# Editing a minibinder against a Bacillales helix-turn-helix protein

A lone tryptophan, set in a loop between helices, was the landmark of the site addressed here. The target was a helix-turn-helix domain-containing protein from Bacillales, and the binder was a three-helix protein of 63 residues. Every structure and outcome below came from computation, with nothing measured.

Target sequence: MNIGELIKSRRKELKISASELADFVGVSESTIFRYEKGEIEKMPTTTLEKIAEKLRTTPGHLMGWDEAPEVKNNSFAETIAAHIDDDATEEEIEEILAYIEMRRKLRNNRNK

Starting binder: QSKKIVVKIAKEALKKVIKEGLSPEEIIKFFSEVQFKNKDIDDSYFWRSMKLFKKLYKVIASN

The two are predicted to dock like this:
């Protein structure tokens, strides 16, 4: 679920109209609809904070970030960071991550 | 040229989280501060780098 879908779902859960959210945040109602459709490339971070406040949640939750396992001093995380070249492209990194995920799925199947 | 800044920002965020153990809220603040200091970067690079970092984070958390 992307951030736009999370905003819409949470707003509806709290029975807050797009107009009410727009008024609280200080944007137009059409801007809220665009955000809900995923058109967030120009959303200021201060706007994200206000949306989270009105929806009684956090920016991290809206972005789909769980209270995840601790990565501090994580050796796997250090290995990942060390292998990301400063000149790598977004596409190259995404391909590497997809490969890691595929290998993890194969390993999990072996344990069944 | 501009594609490389997205990866660089995400990598810097990952290194900071490994060293300091940042919460999701602190990570968002880091990305906001990077954007503020780099006014030549439009908001799309902020969101793209956060999206990439989120993918990195999920892979790490799954292992």
């Amino acid at each position: 679920m992307n951030i736009g879908e999370l905003i819409k779902s949470r707003r509806k859960e709290l029975k807050i109209s797009a107009s009410e959210l727009a008024d609280f945040v200080g944007v137009s109602e059409s801007t809220i609809f665009r955000y809900e459709k995923g058109e967030i490339e120009k959303m200021p971070t201060t706007t994200l904070e206000k949306i989270a406040e009105k929806l009684r949640t956090t920016p991290g939750h809206l972005m789909g970030w769980d209270e995840a396992p601790e990565v501090k001093n994580n050796s796997f995380a250090e290995t990942i960071a060390a292998h990301i070249d400063d000149d790598a492209t977004e596409e190259e990194i995404e391909e590497i991550l997809a490969y890691i995920e595929m290998r993890r799925k194969l390993r999990n199947n072996r344990n069944k | 040229q501009s594609k490389k800044i997205v990866v660089k920002i995400a990598k810097e965020a990952l290194k900071k989280v490994i060293k300091e153990g940042l919460s999701p809220e602190e990570i968002i603040k880091f990305f906001s501060e990077v954007q503020f200091k780099n006014k030549d970067i439009d908001d799309s690079y902020f969101w793209r780098s956060m999206k990439l970092f989120k993918k990195l984070y999920k892979v790490i958390a799954s292992n």

At the start, the binder's first helix lay along the target from Val71 to Ile93. Its second covered target Thr45, Pro59 and the tryptophan, Trp65, while its third ran from target Ile40 across to Glu101. Each design was compared with the parent sequence, meaning the best so far. Edited residues always belong to the binder.

## Design 1: Tyr54

Tyrosine in place of Lys54, in the third helix, left predicted affinity about level and was not kept. Both side chains rested against target Trp65, and the hydrogen bond to the target backbone merely moved from Met63 to Gly64. The ring apparently offered little beyond what lysine's long stem supplied.

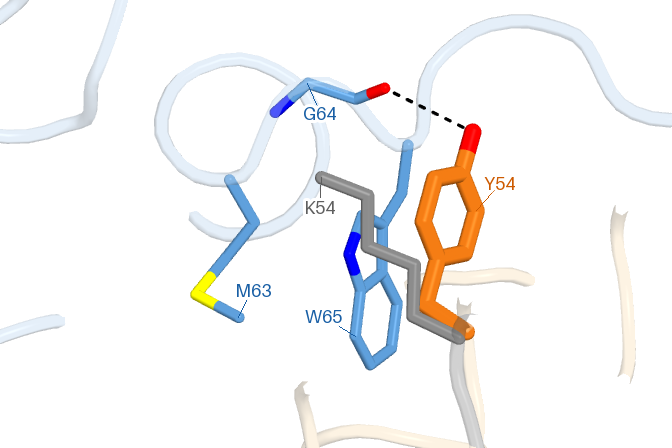
Tyrosine in place of Lys54 near target Met63, Gly64 and Trp65, with the old side chain gray, the new one orange and the target blue. Only one of the repeated predictions is pictured each time, with dashes for its possible hydrogen bonds; the text follows the consensus of the predictions, so the two can differ.

## Design 2: Phe28 and Arg32

With phenylalanine in place of Ile28 and arginine in place of Ser32, predicted affinity rose, and this became the parent sequence. Both sat in the second helix. Phe28 retained target Pro59 and Met63 but exchanged Trp65 for Leu48. Arg32 preserved serine's hydrogen bond to target Thr45 and reached farther, forming a salt bridge with Glu49. Either the broader hydrophobic surface or the charge pairing could have helped.

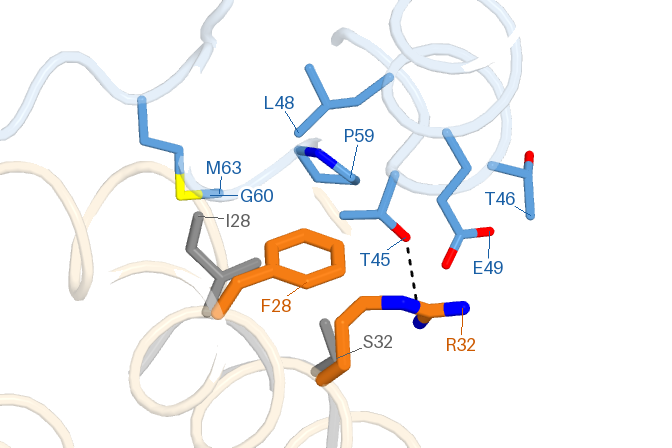
Phenylalanine in place of Ile28 and arginine in place of Ser32, with target Thr45, Leu48, Glu49, Pro59 and Met63.

## Design 3: Val60

Valine in place of Ile60, late in the third helix, scored much like the parent sequence, which stayed. One carbon shorter, it let go of target Phe76 but still met Val71, Ala77 and Ile80, so the hydrophobic patch seemed to accept either size.

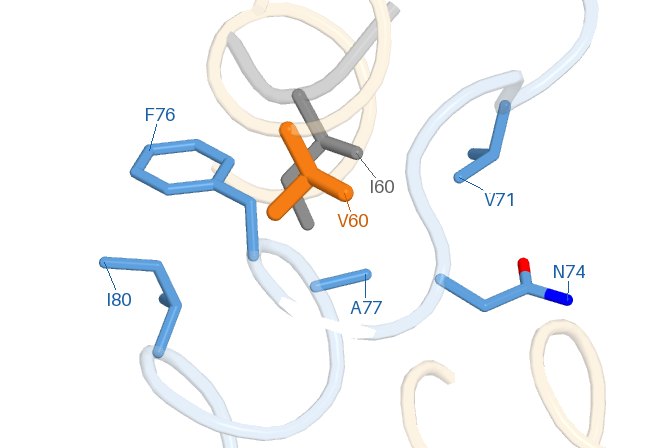
Valine in place of Ile60 among target Val71, Phe76, Ala77 and Ile80.

## Design 4: Tyr17, Val24 and Met28

Tyrosine in place of Val17, valine in place of Pro24 and methionine in place of Phe28 were together predicted to weaken binding, and were dropped. The original residues had touched target Val71, Gly60 and Trp65, and the Leu48, Pro59 and Met63 patch, respectively. The new complex could not be modelled reliably, so contacts offered no explanation.

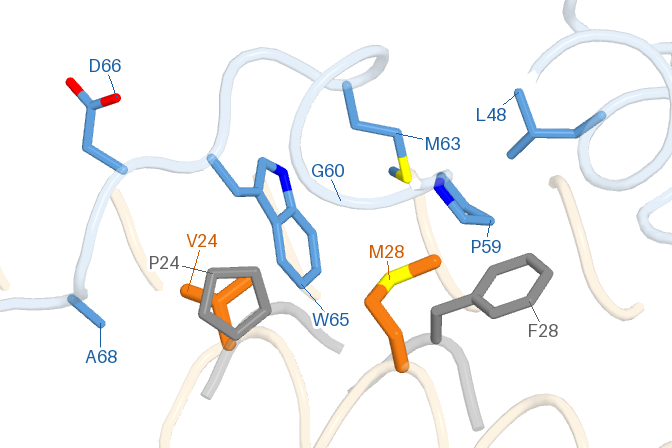
Methionine in place of Phe28 and valine in place of Pro24, near target Leu48, Pro59, Met63 and Trp65.

## Design 5: Met47

Methionine in place of Trp47, early in the third helix, was superior by the score and was carried forward. Tryptophan had touched target Ile3, Ile40, Glu41, Met43, Leu48 and Met63, hydrogen bonding to the backbone of Ile40 and Met43. Methionine gave up those bonds, along with Ile3 and Met63, while binder Phe31 gained contact with target Trp65. A slimmer, flexible side chain may have let the helices settle better; more contacts need not mean a better fit.

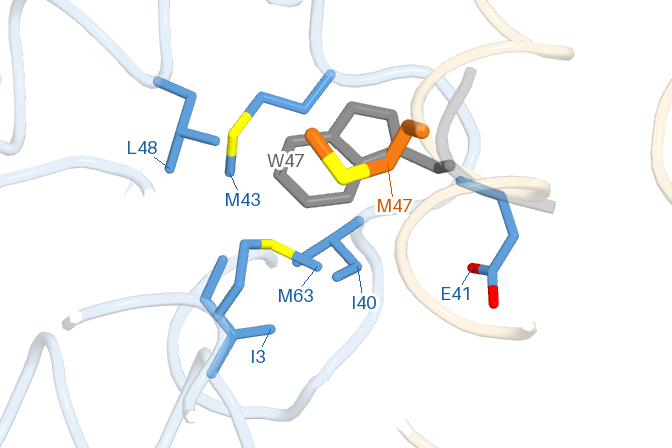
Methionine in place of Trp47 beside target Ile40, Glu41, Met43 and Leu48.

## Design 6: Val60

Valine in place of Ile60, tried on the updated parent sequence, raised predicted affinity and was adopted. Here isoleucine had met target Ala77 and Ile80, and valine added Phe76. Since the same edit had been neutral earlier, its value probably depended on how the surrounding helix sat.

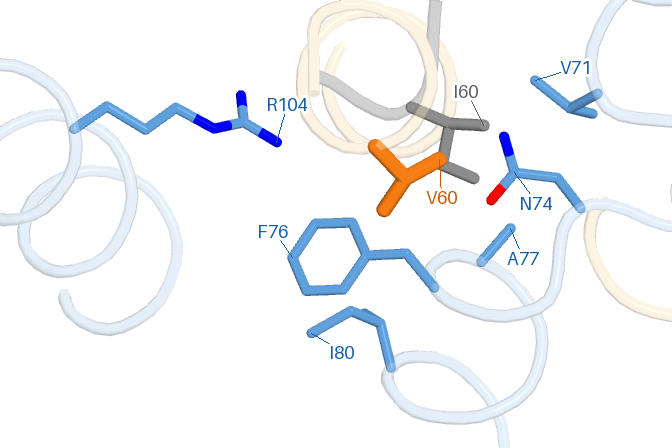
Valine in place of Ile60 against target Phe76, Ala77 and Ile80.

## Design 7: Lys32, Met35 and Asn48

Predicted affinity fell sharply with lysine in place of Arg32, methionine in place of Gln35 and asparagine in place of Arg48, so none was retained. Lys32 still paired with target Glu49, but neither it nor Met35 kept its predecessor's hydrogen bond to Thr45. In the third helix, short, neutral Asn48 lost the salt bridge to target Glu90 and only grazed Glu41. Any of these polar losses could have contributed.

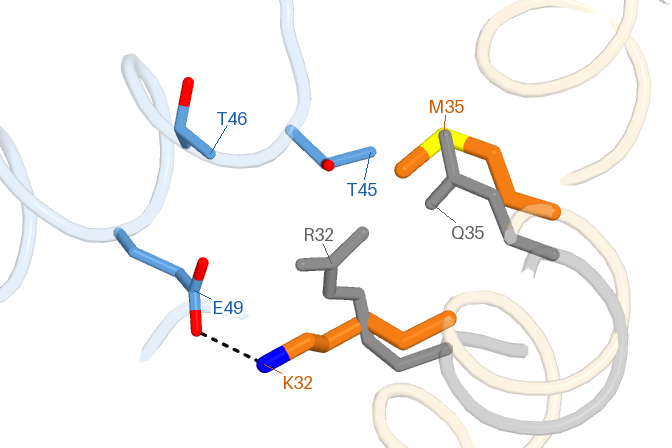
Lysine in place of Arg32 and methionine in place of Gln35, beside target Thr45 and Glu49.

## Design 8: Ser32

Serine in place of Arg32 was inferior by the score, and arginine stayed. Serine hardly reached target Glu49, forfeiting both that salt bridge and the hydrogen bond to Thr45. This reversal isolated one edit from design 2, suggesting that arginine's length and charged tip mattered in their own right.

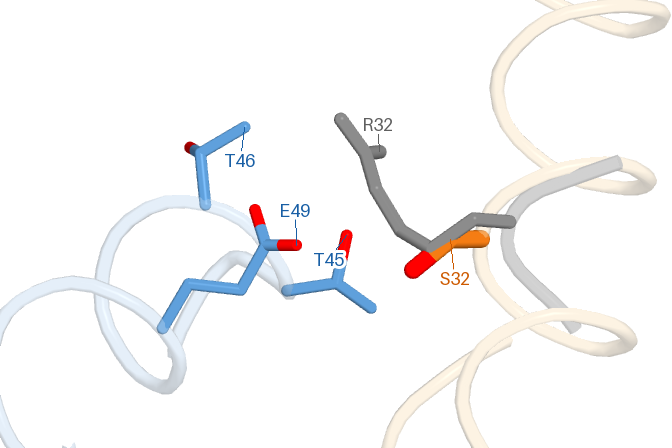
Serine in place of Arg32 near target Thr45 and Glu49.

## Design 9: Ser43, Asn48, Lys56 and Met61

Serine in place of Asp43, asparagine in place of Arg48, lysine in place of Leu56 and methionine in place of Ala61 were predicted to weaken binding greatly, and were discarded. All lay in the third helix. Ser43 loosened its contact with target Pro44, and Asn48 again lost Glu90. Lys56 paired with target Glu94, abandoning leucine's hydrophobic partners Ile84 and Leu97, while Met61 reached Pro69 and Val71. The binder shifted, shedding first-helix contacts with target Asp87, Ala88 and Glu90. Putting a charge at a hydrophobic position was a plausible cause, though it was not tested alone.

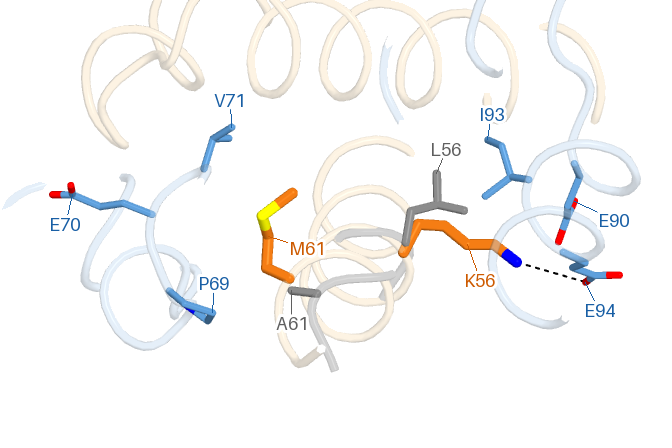
Lysine in place of Leu56 and methionine in place of Ala61 near target Pro69, Val71 and Glu94, with the old binder laid onto the new pose.

## Design 10: Arg11, Arg15, Gln20 and Met58

Arginine in place of Lys11, arginine in place of Lys15, glutamine in place of Glu20 and methionine in place of Lys58 barely moved predicted affinity, leaving the parent sequence standing. In the first helix, Arg11 preserved the links to target Ile84 and Asp86 and added a hydrogen bond to Ala81's backbone. Positions 15 and 20 remained marginal. Met58 traded a salt bridge with target Glu67 for contact with Ala68, so the set largely exchanged like for like or one contact for another.

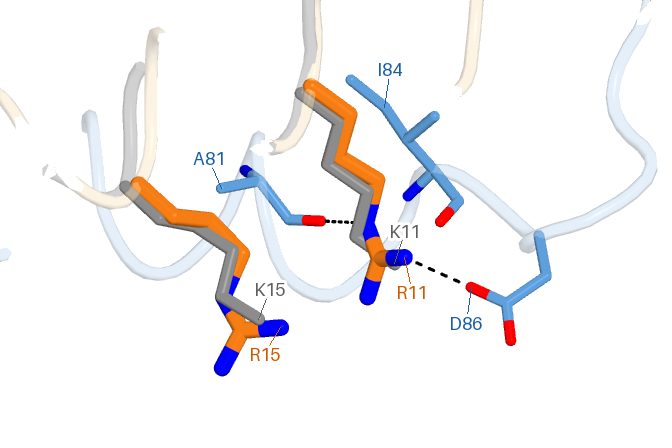
Arginine in place of Lys11 and of Lys15, beside target Ala81, Ile84 and Asp86.

## Design 11: Leu9, Val27 and Glu35

Leucine in place of Ile9, valine in place of Ile27 and glutamate in place of Gln35 were predicted to strengthen binding, and all were kept. Position 9 stayed off the interface, and position 27 stayed against target Trp65. Glu35 maintained the hydrogen bond to target Thr45 and also packed against it, as binder Met50 now did. A carboxylate is a good acceptor for threonine's hydroxyl, but the gain could not be assigned to one edit.

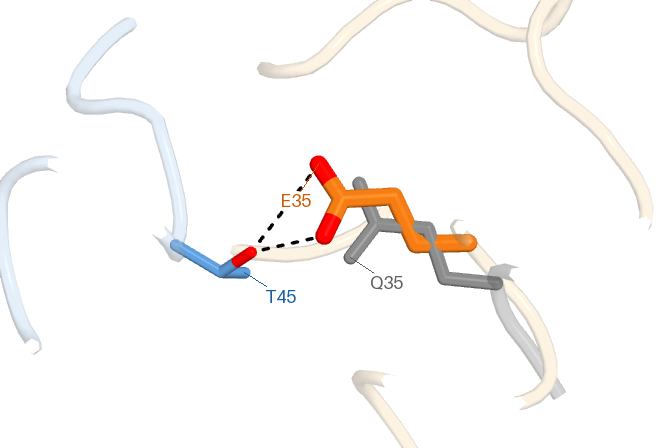
Glutamate in place of Gln35 at target Thr45.

## Design 12: Ala62

Predicted affinity held about steady with alanine in place of Ser62, which was not adopted. At the end of the third helix, alanine leaned on target Arg104 where serine had only brushed it. Binder Val59 lost its backbone hydrogen bond to that arginine, perhaps offsetting the gain.

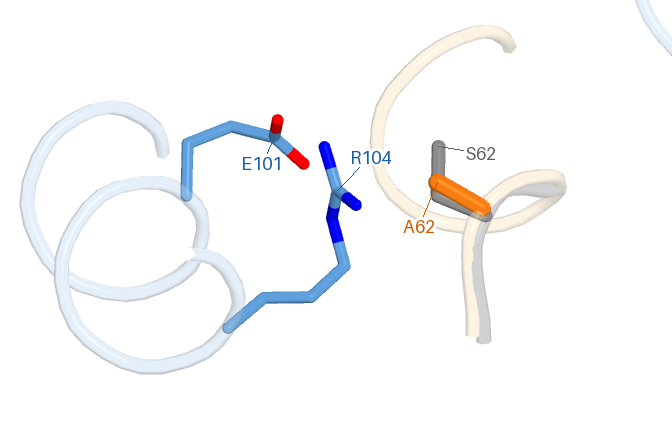
Alanine in place of Ser62 near target Glu101 and Arg104.

## Design 13: Gln28, Phe35, Trp47 and Tyr50

Glutamine in place of Phe28, phenylalanine in place of Glu35, tryptophan in place of Met47 and tyrosine in place of Met50 proved far inferior by the score, and were rejected. Gln28 kept target Pro59 but left Thr45 and Glu49 for Gly60 and Met63. Phe35 had no polar group for Thr45 and made no lasting contact. Trp47 returned to target Ile3, while Tyr50 moved from Thr45 and Trp65 to Met63. Binder Phe31 also lost Trp65, suggesting that the added bulk disturbed neighbouring packing.

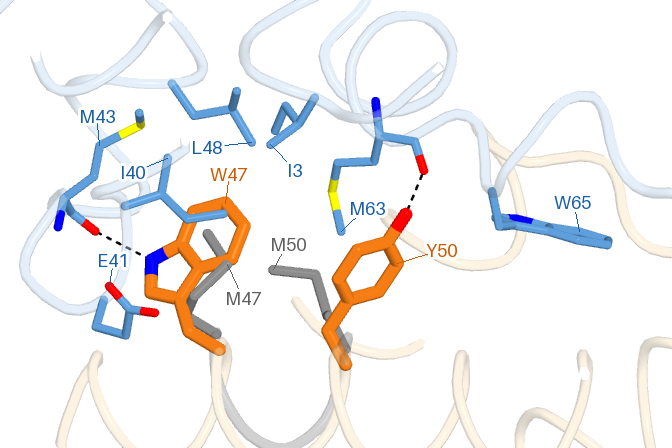
Tryptophan in place of Met47 and tyrosine in place of Met50, among target Ile3, Ile40, Met43, Met63 and Trp65.

## Design 14: Asn11, Leu19 and Met28

With asparagine in place of Lys11, leucine in place of Lys19 and methionine in place of Phe28, predicted affinity fell, and the parent sequence remained. Asn11 hydrogen bonded to the target backbone at Ala81 and Ile84 but lost the Asp86 salt bridge. Leu19 gained target Glu78, and Met28 exchanged Thr45 and Glu49 for Leu48 and Trp65. Binder Ile18 also lost its backbone hydrogen bond with target Asn73. The missing charge or the missing ring might have been responsible.

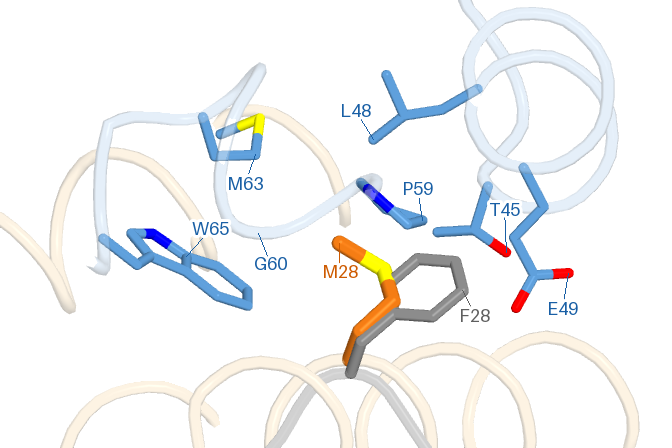
Methionine in place of Phe28 among target Thr45, Leu48, Glu49, Pro59 and Trp65.

## Design 15: Leu5, Leu15 and Ser43

Leucine in place of Ile5, leucine in place of Lys15 and serine in place of Asp43 lifted predicted affinity and entered the parent sequence. Position 5 remained off the interface, and Ser43 met target Pro44 as aspartate had. Leu15 settled onto target Ala81, a small nonpolar surface that lysine had scarcely touched, offering one possible explanation. Binder Arg32 lost its hydrogen bond to target Thr45, while Glu35 gained one to that residue's backbone.

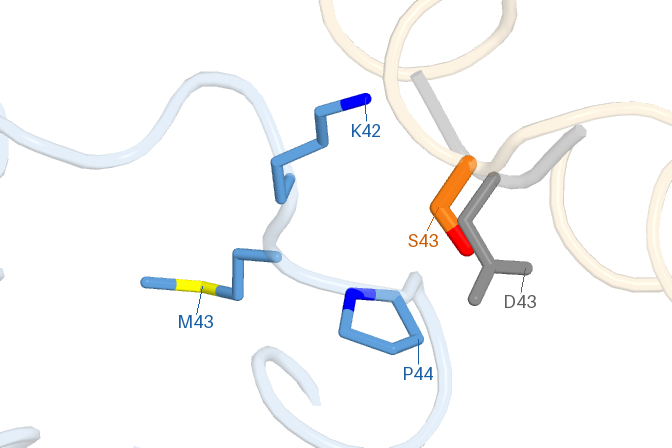
Serine in place of Asp43 beside target Lys42, Met43 and Pro44.

## Design 16: Pro2, Glu3, Gly40 and Ala62

Proline in place of Ser2, glutamate in place of Lys3, glycine in place of Asp40 and alanine in place of Ser62 were superior by the score and were retained. Only Ala62 touched the target, again at Arg104, and it had been neutral alone. Binder Lys51 lost a salt bridge with target Glu41, so contacts did not explain the improvement. Proline and glutamate suit a helix's start, and glycine suits loops, which may have helped the binder's own fold.

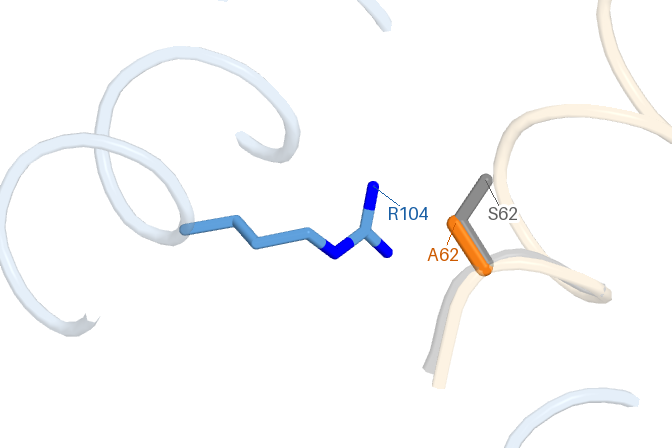
Alanine in place of Ser62 against target Arg104.

## The resulting binder

Design 16 was the best overall, far superior to the start by the score, with a confidently predicted interface.

Final binder: QPEKLVVKLAKEALLKVIKEGLSPEEVFKFFREVEFKNKGIDSSYFMRSMKLFKKLYKVVAAN

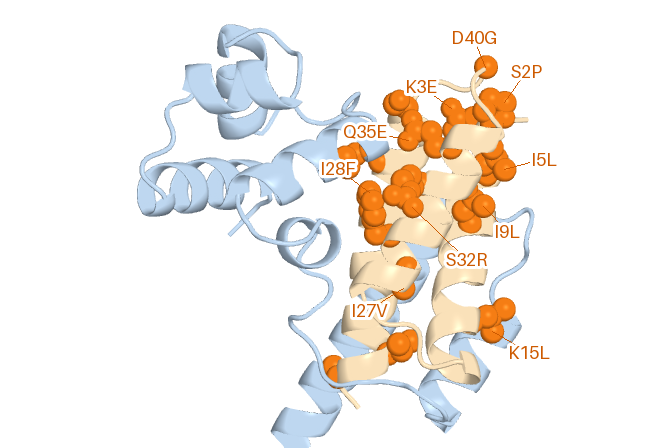
The whole final complex, with the target pale blue, the binder pale orange and side chains differing from the start as orange spheres.

## What the target wants

The predictions favored two hydrophobic regions. Target Trp65 was surrounded by binder Pro24, Val27, Phe31, Met50, Phe53 and the stem of Lys54, with Phe28 nearby on target Leu48 and Pro59. Along the target's later helices, the binder's aliphatic Val7, Leu15, Ile18, Leu52, Leu56, Val59 and Val60 covered the surface from Ala77 to Ile100. Several of these positions were never varied, so their support came from modelled contacts alone.

Single edits gave the clearest preferences: flexible methionine over tryptophan at binder position 47, arginine over serine at 32, facing target Glu49, and, depending on context, valine at 60. Grouped edits more tentatively favored positive side chains at 11 and 48, facing target Asp86 and Glu90, a hydrogen bond acceptor at 35 for target Thr45, and phenylalanine at 28.

The predictions argued for avoiding short, neutral replacements at those salt bridges, a charge at 56, a nonpolar side chain at 35, and bulky rings at 47 and 50, although most of these warnings came from edits made in combination.